# Editing a nanobody against bovine uteroglobin

The target is uteroglobin from *Bos taurus*.

Target sequence: EVCPSLLYVLGNLIAGTPSSFEATLEPFSPDEDMKEATSQLKTLVDTLSPKAKDSMLELMMKIIQSPECA

Starting nanobody, numbered sequentially along the chain: QVQLQESGGGLVQAGGSLRLSCTTSGRTDSIIIVSWFRQAPGEEREFVGAIIKSSGSTDYADSVKGRFTISRDNAKNTFYLQMNSLKTEDTAVYYCAALATGERPPGGDAHYWGQGTQVTVSS

Modelled complex:
Amino acid sequence: EVCPSLLYVLGNLIAGTPSSFEATLEPFSPDEDMKEATSQLKTLVDTLSPKAKDSMLELMMKIIQSPECA
Amino acid sequence: QVQLQESGGGLVQAGGSLRLSCTTSGRTDSIIIVSWFRQAPGEEREFVGAIIKSSGSTDYADSVKGRFTISRDNAKNTFYLQMNSLKTEDTAVYYCAALATGERPPGGDAHYWGQGTQVTVSS
């Protein structure tokens, strides 16, 4: 199901480790360019302030509430 | 792995109150959001509310806003759903669920789920 996979990936992007985030992508068989790009994304997300990360988690609560994701 | 167990369900008259507990165990440090859902017979599972474990920030479905409150006790690894001004429409099995980092829950779900606790509101 699309939304549960997206929530899992997003949760690990925001609050996971680089390795846990990369593991969320393995079922989708990313190629090396995709792995490199998402690794760079994870690095950027990890530089965000605690307030920014909290705001992203608050948005995740709204996504969880969405009928498409419930 | 994260395990969740709900408790506190039962029979209550309309207008009454009930507090549910969700006790978490296992890799509880990996939990980021705990959500409450409910499901009445023949209906789809419905979001009730959620809390961010780290900040305590909460959000609620419109149908329960002002009546239900979610809280946490991090020392006990327990989350609570306080239900006030209960209506017969609130009758359902209530589930707590955790979104956690790390290992994916079984069954392709985003959340780890408890077993559920029955809440019955009589008129």

All structures and binding effects described here are computed predictions, not measurements.

## P106R and A110W

The first variant combines P106R and A110W in the binder's CDR3 and is predicted to destabilize the complex greatly. Neither proline nor arginine at 106 makes lasting contact with the target. A110 lies against the target's helical P4 and L7, whereas tryptophan leaves L7 and spreads over P4, S5, Y8 and P27. Elsewhere, binder I33, T101 and H111 lose target M61, N12 and I64, respectively. The rearrangement may cost more than the ring gains, although the two edits cannot be judged separately. The starting design remains the incumbent.

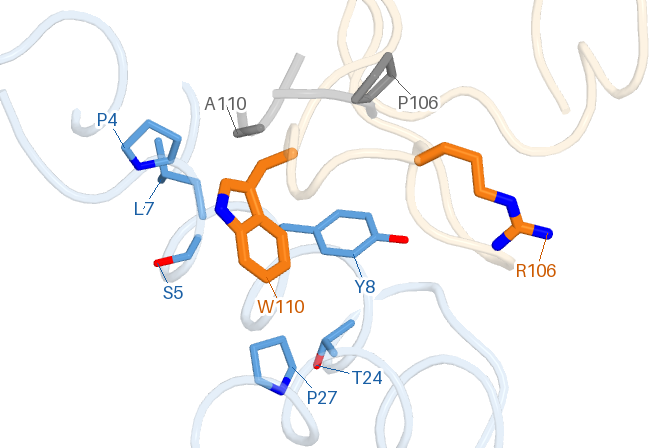
A110W and P106R, with old side chains in gray, new ones in orange, and target residues including P4, L7, Y8 and P27 in blue. In every panel, a dashed line is a polar contact in that particular model; the text counts only contacts that most of the models share.

## T58W and H111L

Pairing T58W in CDR2 with H111L in CDR3 leaves predicted stability about the same. Position 58 only grazes target M61 with either side chain. Leucine loosens the contact that H111 makes with target I64, but binder F37 and L99 meet I64 as F47 leaves it, so gains may offset losses. Neither edit is kept.

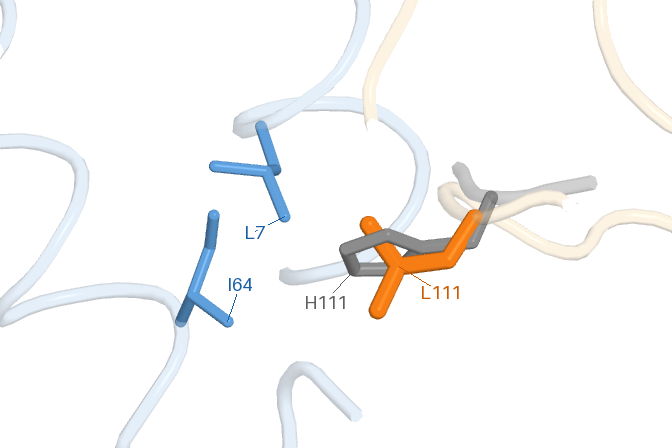
H111L beside target L7 and I64.

## H111Y

On its own, H111Y is predicted to destabilize the complex. Histidine rests against target I64, while tyrosine only brushes I64 and L7, and neighboring binder A110 loses its contact with L7. In this setting the larger ring seems to give up nonpolar packing without finding a new partner.

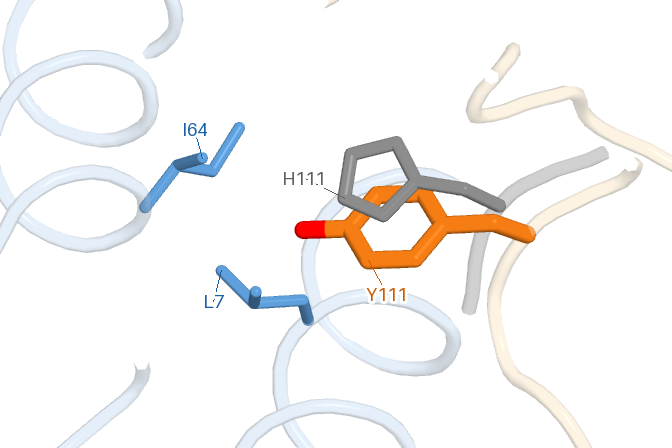
H111Y with target L7 and I64.

## S35M

A large predicted destabilization follows the CDR1 edit S35M. Serine lies at the edge of contact with target I64, and methionine scarcely reaches target M61. Around it, binder I33 and F47 lose I64, and binder A50 loses M61. Despite some new contacts elsewhere, the longer side chain probably disturbs how its neighbors cover this hydrophobic patch.

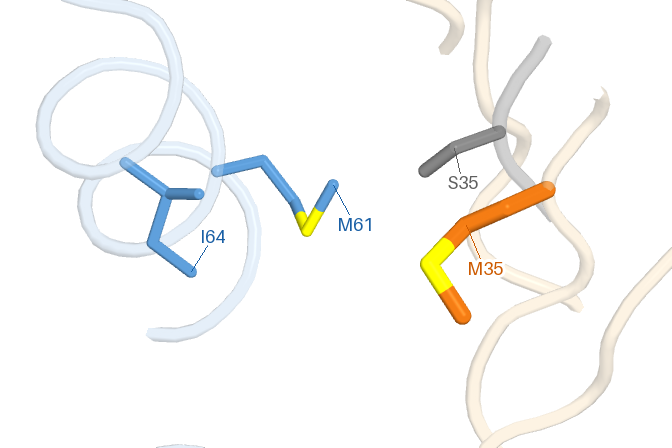
S35M near target M61 and I64.

## I52M

The CDR2 edit I52M is predicted to leave stability essentially unchanged. Methionine preserves the packing against target L57, E58 and M61 and extends to D54, while binder D59 slips off M61. Either hydrophobic side chain appears to suit this helix face, and the incumbent keeps isoleucine.

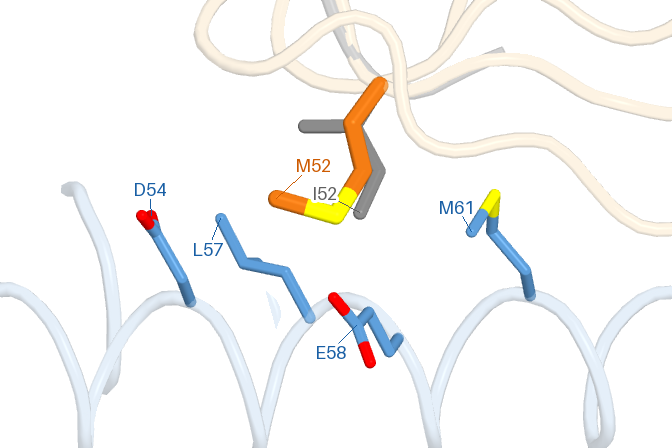
I52M against target D54, L57, E58 and M61.

## D59Q

D59Q, also in CDR2, is predicted to stabilize the complex. Aspartate forms a salt bridge with target K62. Glutamine gives that up, stays against target M61, and hydrogen-bonds to both the side chain and backbone of target E58, although binder S57 stops packing there. A neutral amide can donate hydrogen bonds as well as accept them, which may suit a surface bearing both charges better than a carboxylate does. This variant becomes the incumbent.

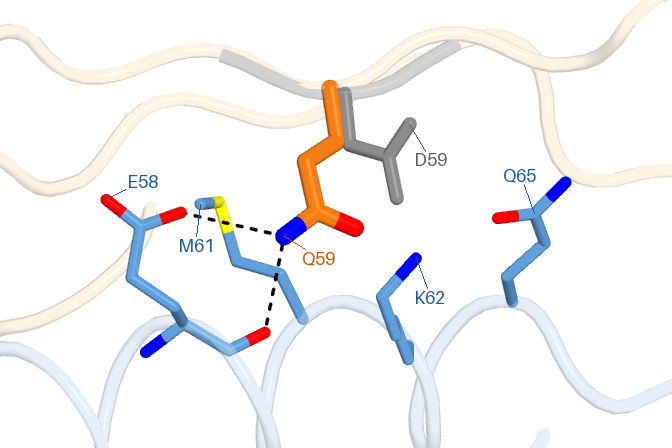
D59Q among target E58, M61, K62 and Q65.

## T101V and D109S

Together, the CDR3 edits T101V and D109S are predicted to destabilize the complex slightly. Valine, similar in shape to threonine, still fits against target N12, A15 and G16, and serine loses only a marginal contact with target P4. The small cost may be indirect, since binder R104 loses its hydrogen bond to target S5 and binder I32 leaves A15. Neither edit can be singled out.

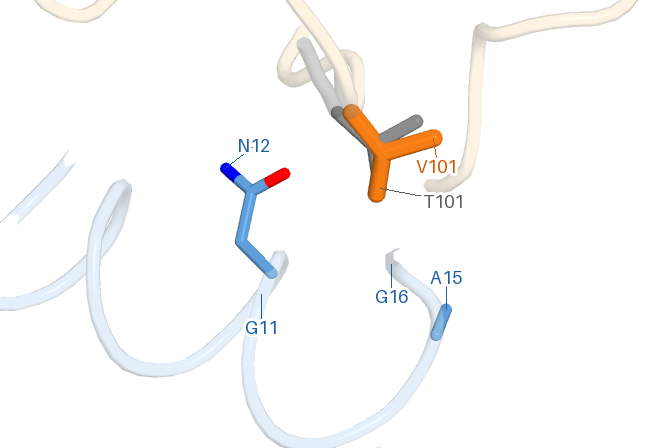
T101V beside target G11, N12, A15 and G16.

## A110Y

The single edit A110Y is predicted to destabilize the complex severely. Tyrosine keeps target P4 and trades L7 for S5 and Y8. Farther away, binder Q59 loses its hydrogen bonds to target E58, and the binder's framework residue F37 leaves target A70. Accommodating the ring with its neighbors unchanged appears to shift the wider interface.

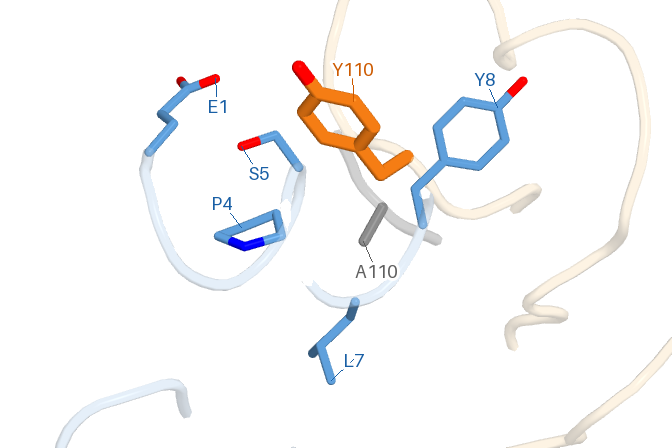
A110Y with target P4, S5, L7 and Y8.

## H111F

Predicted stability hardly moves with H111F. Phenylalanine lies against target I64 as histidine does, suggesting that this contact does not need histidine's polar atoms. Binder F37 loses target A70, and the edit is not carried forward.

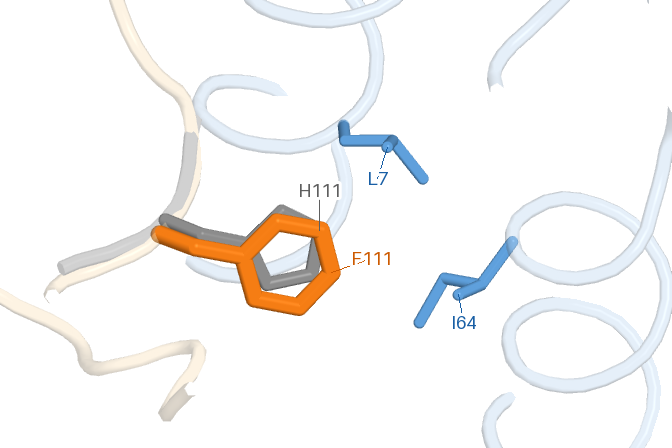
H111F next to target L7 and I64.

## P105M and A110M

A variant carrying P105M and A110M in CDR3 is predicted to destabilize the complex greatly. P105 rests on target Y8, but its replacement finds no lasting partner. M110 retains target P4 and L7 and adds Y8, while binder Q59 loses its hydrogen bond to the side chain of target E58. Removing a loop-stiffening proline, adding bulk at 110, or both could be responsible.

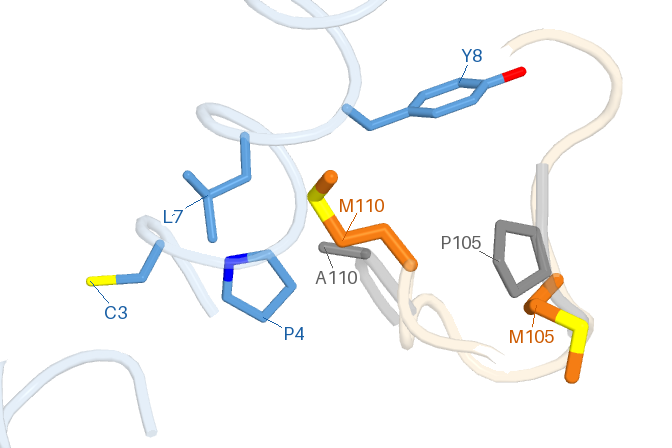
A110M and P105M with target C3, P4, L7 and Y8.

## S57K

In CDR2, S57K is predicted to stabilize the complex. Serine hydrogen-bonds to target E58, whereas lysine lies along both D54 and E58 and forms salt bridges with them. These acidic residues sit a helical turn apart, so a long, positive side chain can reach both. Binder S55 also gains a hydrogen bond to D54, and the gains apparently outweigh the loss of binder Q59's bonds to E58. The incumbent now carries S57K and D59Q.

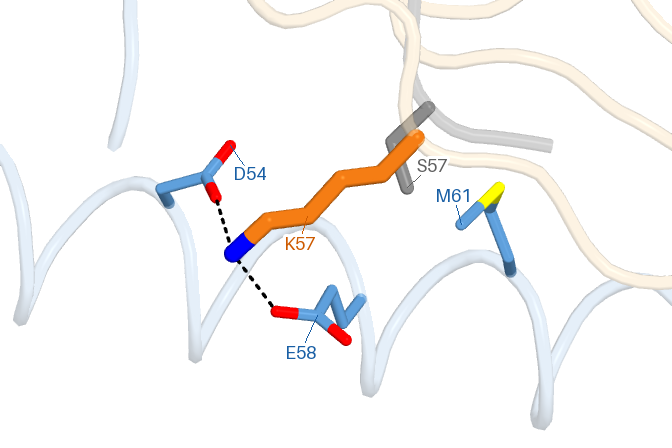
S57K alongside target D54, E58 and M61.

## K57R and R104P

Combining K57R with the CDR3 edit R104P has a roughly neutral predicted effect. Arginine preserves the salt bridges to target D54 and E58, consistent with positive charge being the useful feature at 57. Proline stays against target Y8 but lacks R104's hydrogen bonds to target S5 and Y8, and binder Q59 loses its bond to target Q65. The contacts do not explain why these losses cost so little. The incumbent stands.

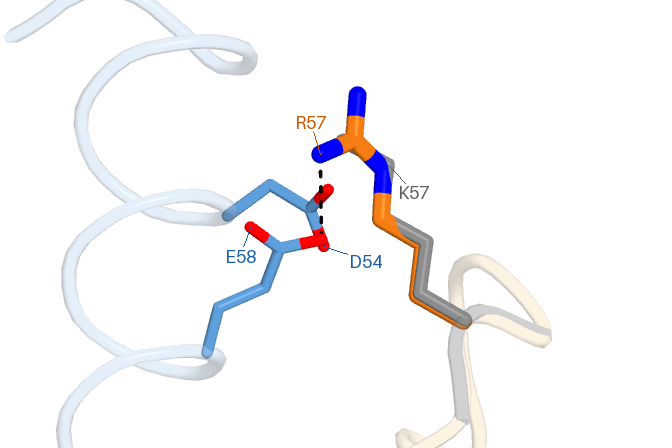
K57R with target D54 and E58.

## A110W

Made alone, A110W is predicted to destabilize the complex strongly. Tryptophan keeps target P4 and L7 and adds Y8, but adjacent binder H111 comes off target I64, and binder K57 loses its packing against target D54. The indole may be hard to accommodate while histidine occupies the next position.

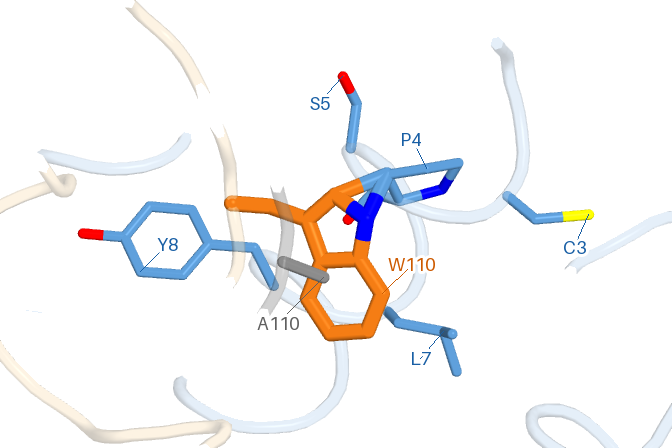
A110W among target P4, S5, L7 and Y8.

## I33Y and R104V

With I33Y in CDR1 and R104V in CDR3, the predicted destabilization is large. I33 spans target M61 and I64, while tyrosine shifts to M60 and M61. Binder F47 also leaves I64, and binder A50 leaves M61. Valine retains the backbone hydrogen bond and packing with target Y8 but loses the bond to S5. Because the R104P variant tolerates that loss, disruption around 33 is the likelier cause, though it is not isolated.

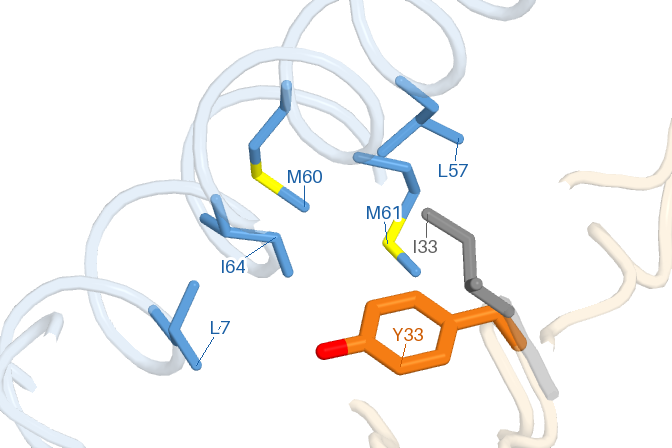
I33Y near target L57, M60, M61 and I64.

## T58L

The CDR2 edit T58L is predicted to destabilize the complex. Both side chains merely skim target M61, and no other contact changes, so the interface offers no explanation.

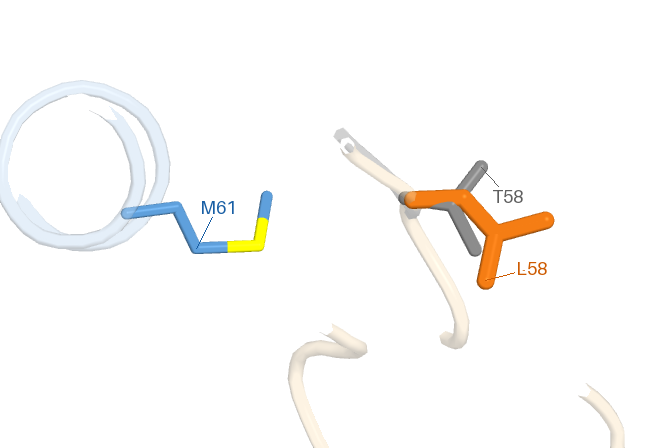
T58L beside target M61.

## Q59Y and A110Y

Introducing Q59Y and A110Y together is predicted to destabilize the complex sharply. Y59 replaces glutamine's hydrogen bond to target Q65 with one to the backbone of E58, and lies across target E58, M61, K62 and Q65. Y110 again exchanges target L7 for S5 and Y8, while binder I33 and F47 lose target I64. Since A110Y is already very costly alone, this variant says little about tyrosine at 59.

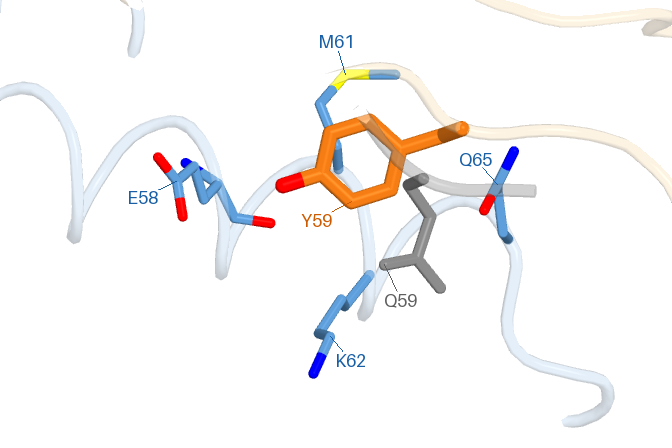
Q59Y with target E58, M61, K62 and Q65.

## I51L

I51L, in CDR2, is predicted to destabilize the complex. Both isomers make only glancing contact with target M61, and the other contacts hold. They leave the result unexplained, although packing within the nanobody could be involved.

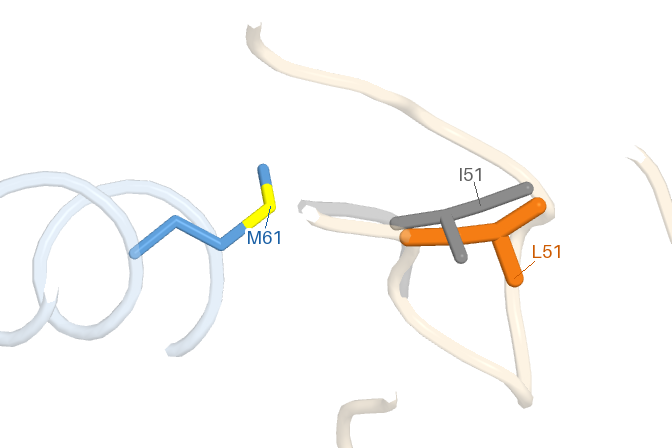
I51L near target M61.

## A110W and H111Y

The adjacent edits A110W and H111Y are together predicted to stabilize the complex slightly. Tryptophan covers target P4, S5 and Y8, giving up L7. Tyrosine leaves histidine's place on target I64, settles against P4, and hydrogen-bonds to the backbone of target C69. Binder L99 gains target Y8, while binder R104 loses its bond to S5.

Each edit is unfavorable alone, A110W in this same incumbent and H111Y in the starting design. Their effects therefore seem coupled, perhaps because tryptophan displaces residue 111 from I64 and the tyrosine hydroxyl can then find a new anchor. Both edits join the incumbent.

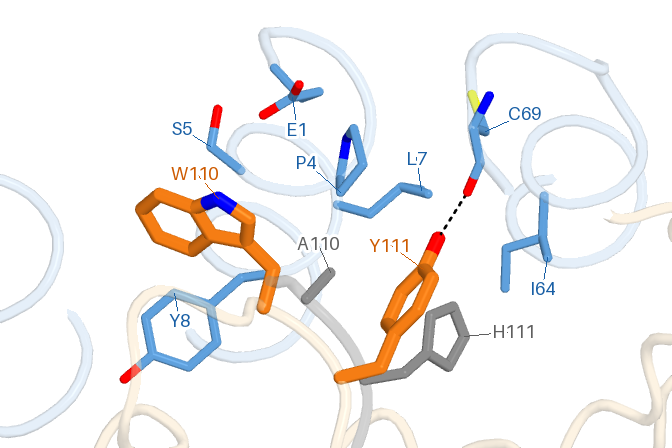
A110W and H111Y with target P4, S5, Y8, I64 and C69.

## A50Y and Y111K

A50Y in CDR2, combined with Y111K, is predicted to destabilize the complex greatly. Lysine lies against target L7, abandoning P4 and the hydrogen bond to C69. Y50 contacts target M61 just as alanine does, but binder I33 and F47 lose target I64, and binder K57 comes near the like charge of target K51. Crowding at 50 and loss of the anchor at 111 are both plausible causes, and neither edit is kept.

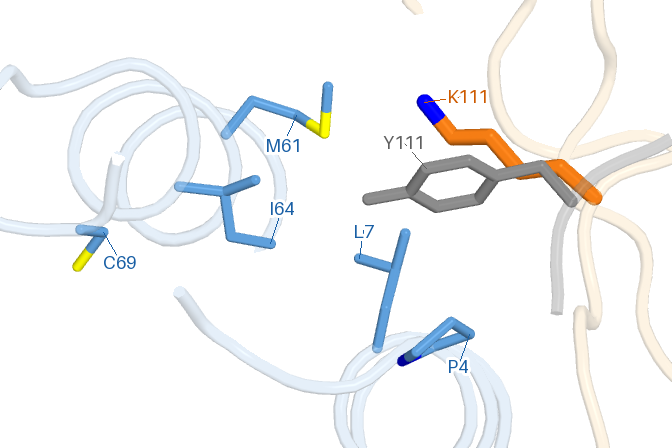
Y111K with target P4, L7, I64 and C69.

## The resulting design

The best design overall carries S57K, D59Q, A110W and H111Y. Together these edits are predicted to stabilize the complex greatly relative to the start, and the interface is modelled with confidence.

Final sequence: QVQLQESGGGLVQAGGSLRLSCTTSGRTDSIIIVSWFRQAPGEEREFVGAIIKSSGKTQYADSVKGRFTISRDNAKNTFYLQMNSLKTEDTAVYYCAALATGERPPGGDWYYWGQGTQVTVSS

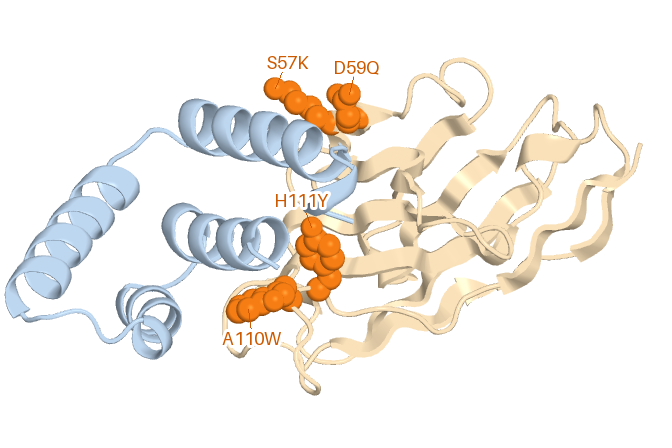
The whole final complex, with the target in pale blue, the binder in pale orange, and side chains that differ from the start as orange spheres.

## What this target wants from a binder

The predictions favor hydrophobic coverage of target L57, M60, M61 and I64, supplied by binder I32, I33, F47, A50 and I52, with methionine tolerated at 52. Along the same helix, they favor a long, positive side chain at binder 57 for target D54 and E58. At binder 59 they prefer glutamine to aspartate, and in the final design its amide hydrogen-bonds to target K62 and Q65.

On the target's N-terminal helix, binder L99 covers L7 and Y8, binder T101 fits against N12 and A15, and the backbones of binder G102 and R104 hydrogen-bond to Y8. Binder W110 and Y111 bring a small predicted benefit as a pair, covering target P4 and reaching the backbone of C69.

The predictions argue against enlarging binder 110 without tyrosine at 111, and against leucine at 51 or 58. Variants with added bulk at binder 33, 35 or 50 all fare far worse and lose packing on target I64, although only the edit at 35 is tested alone.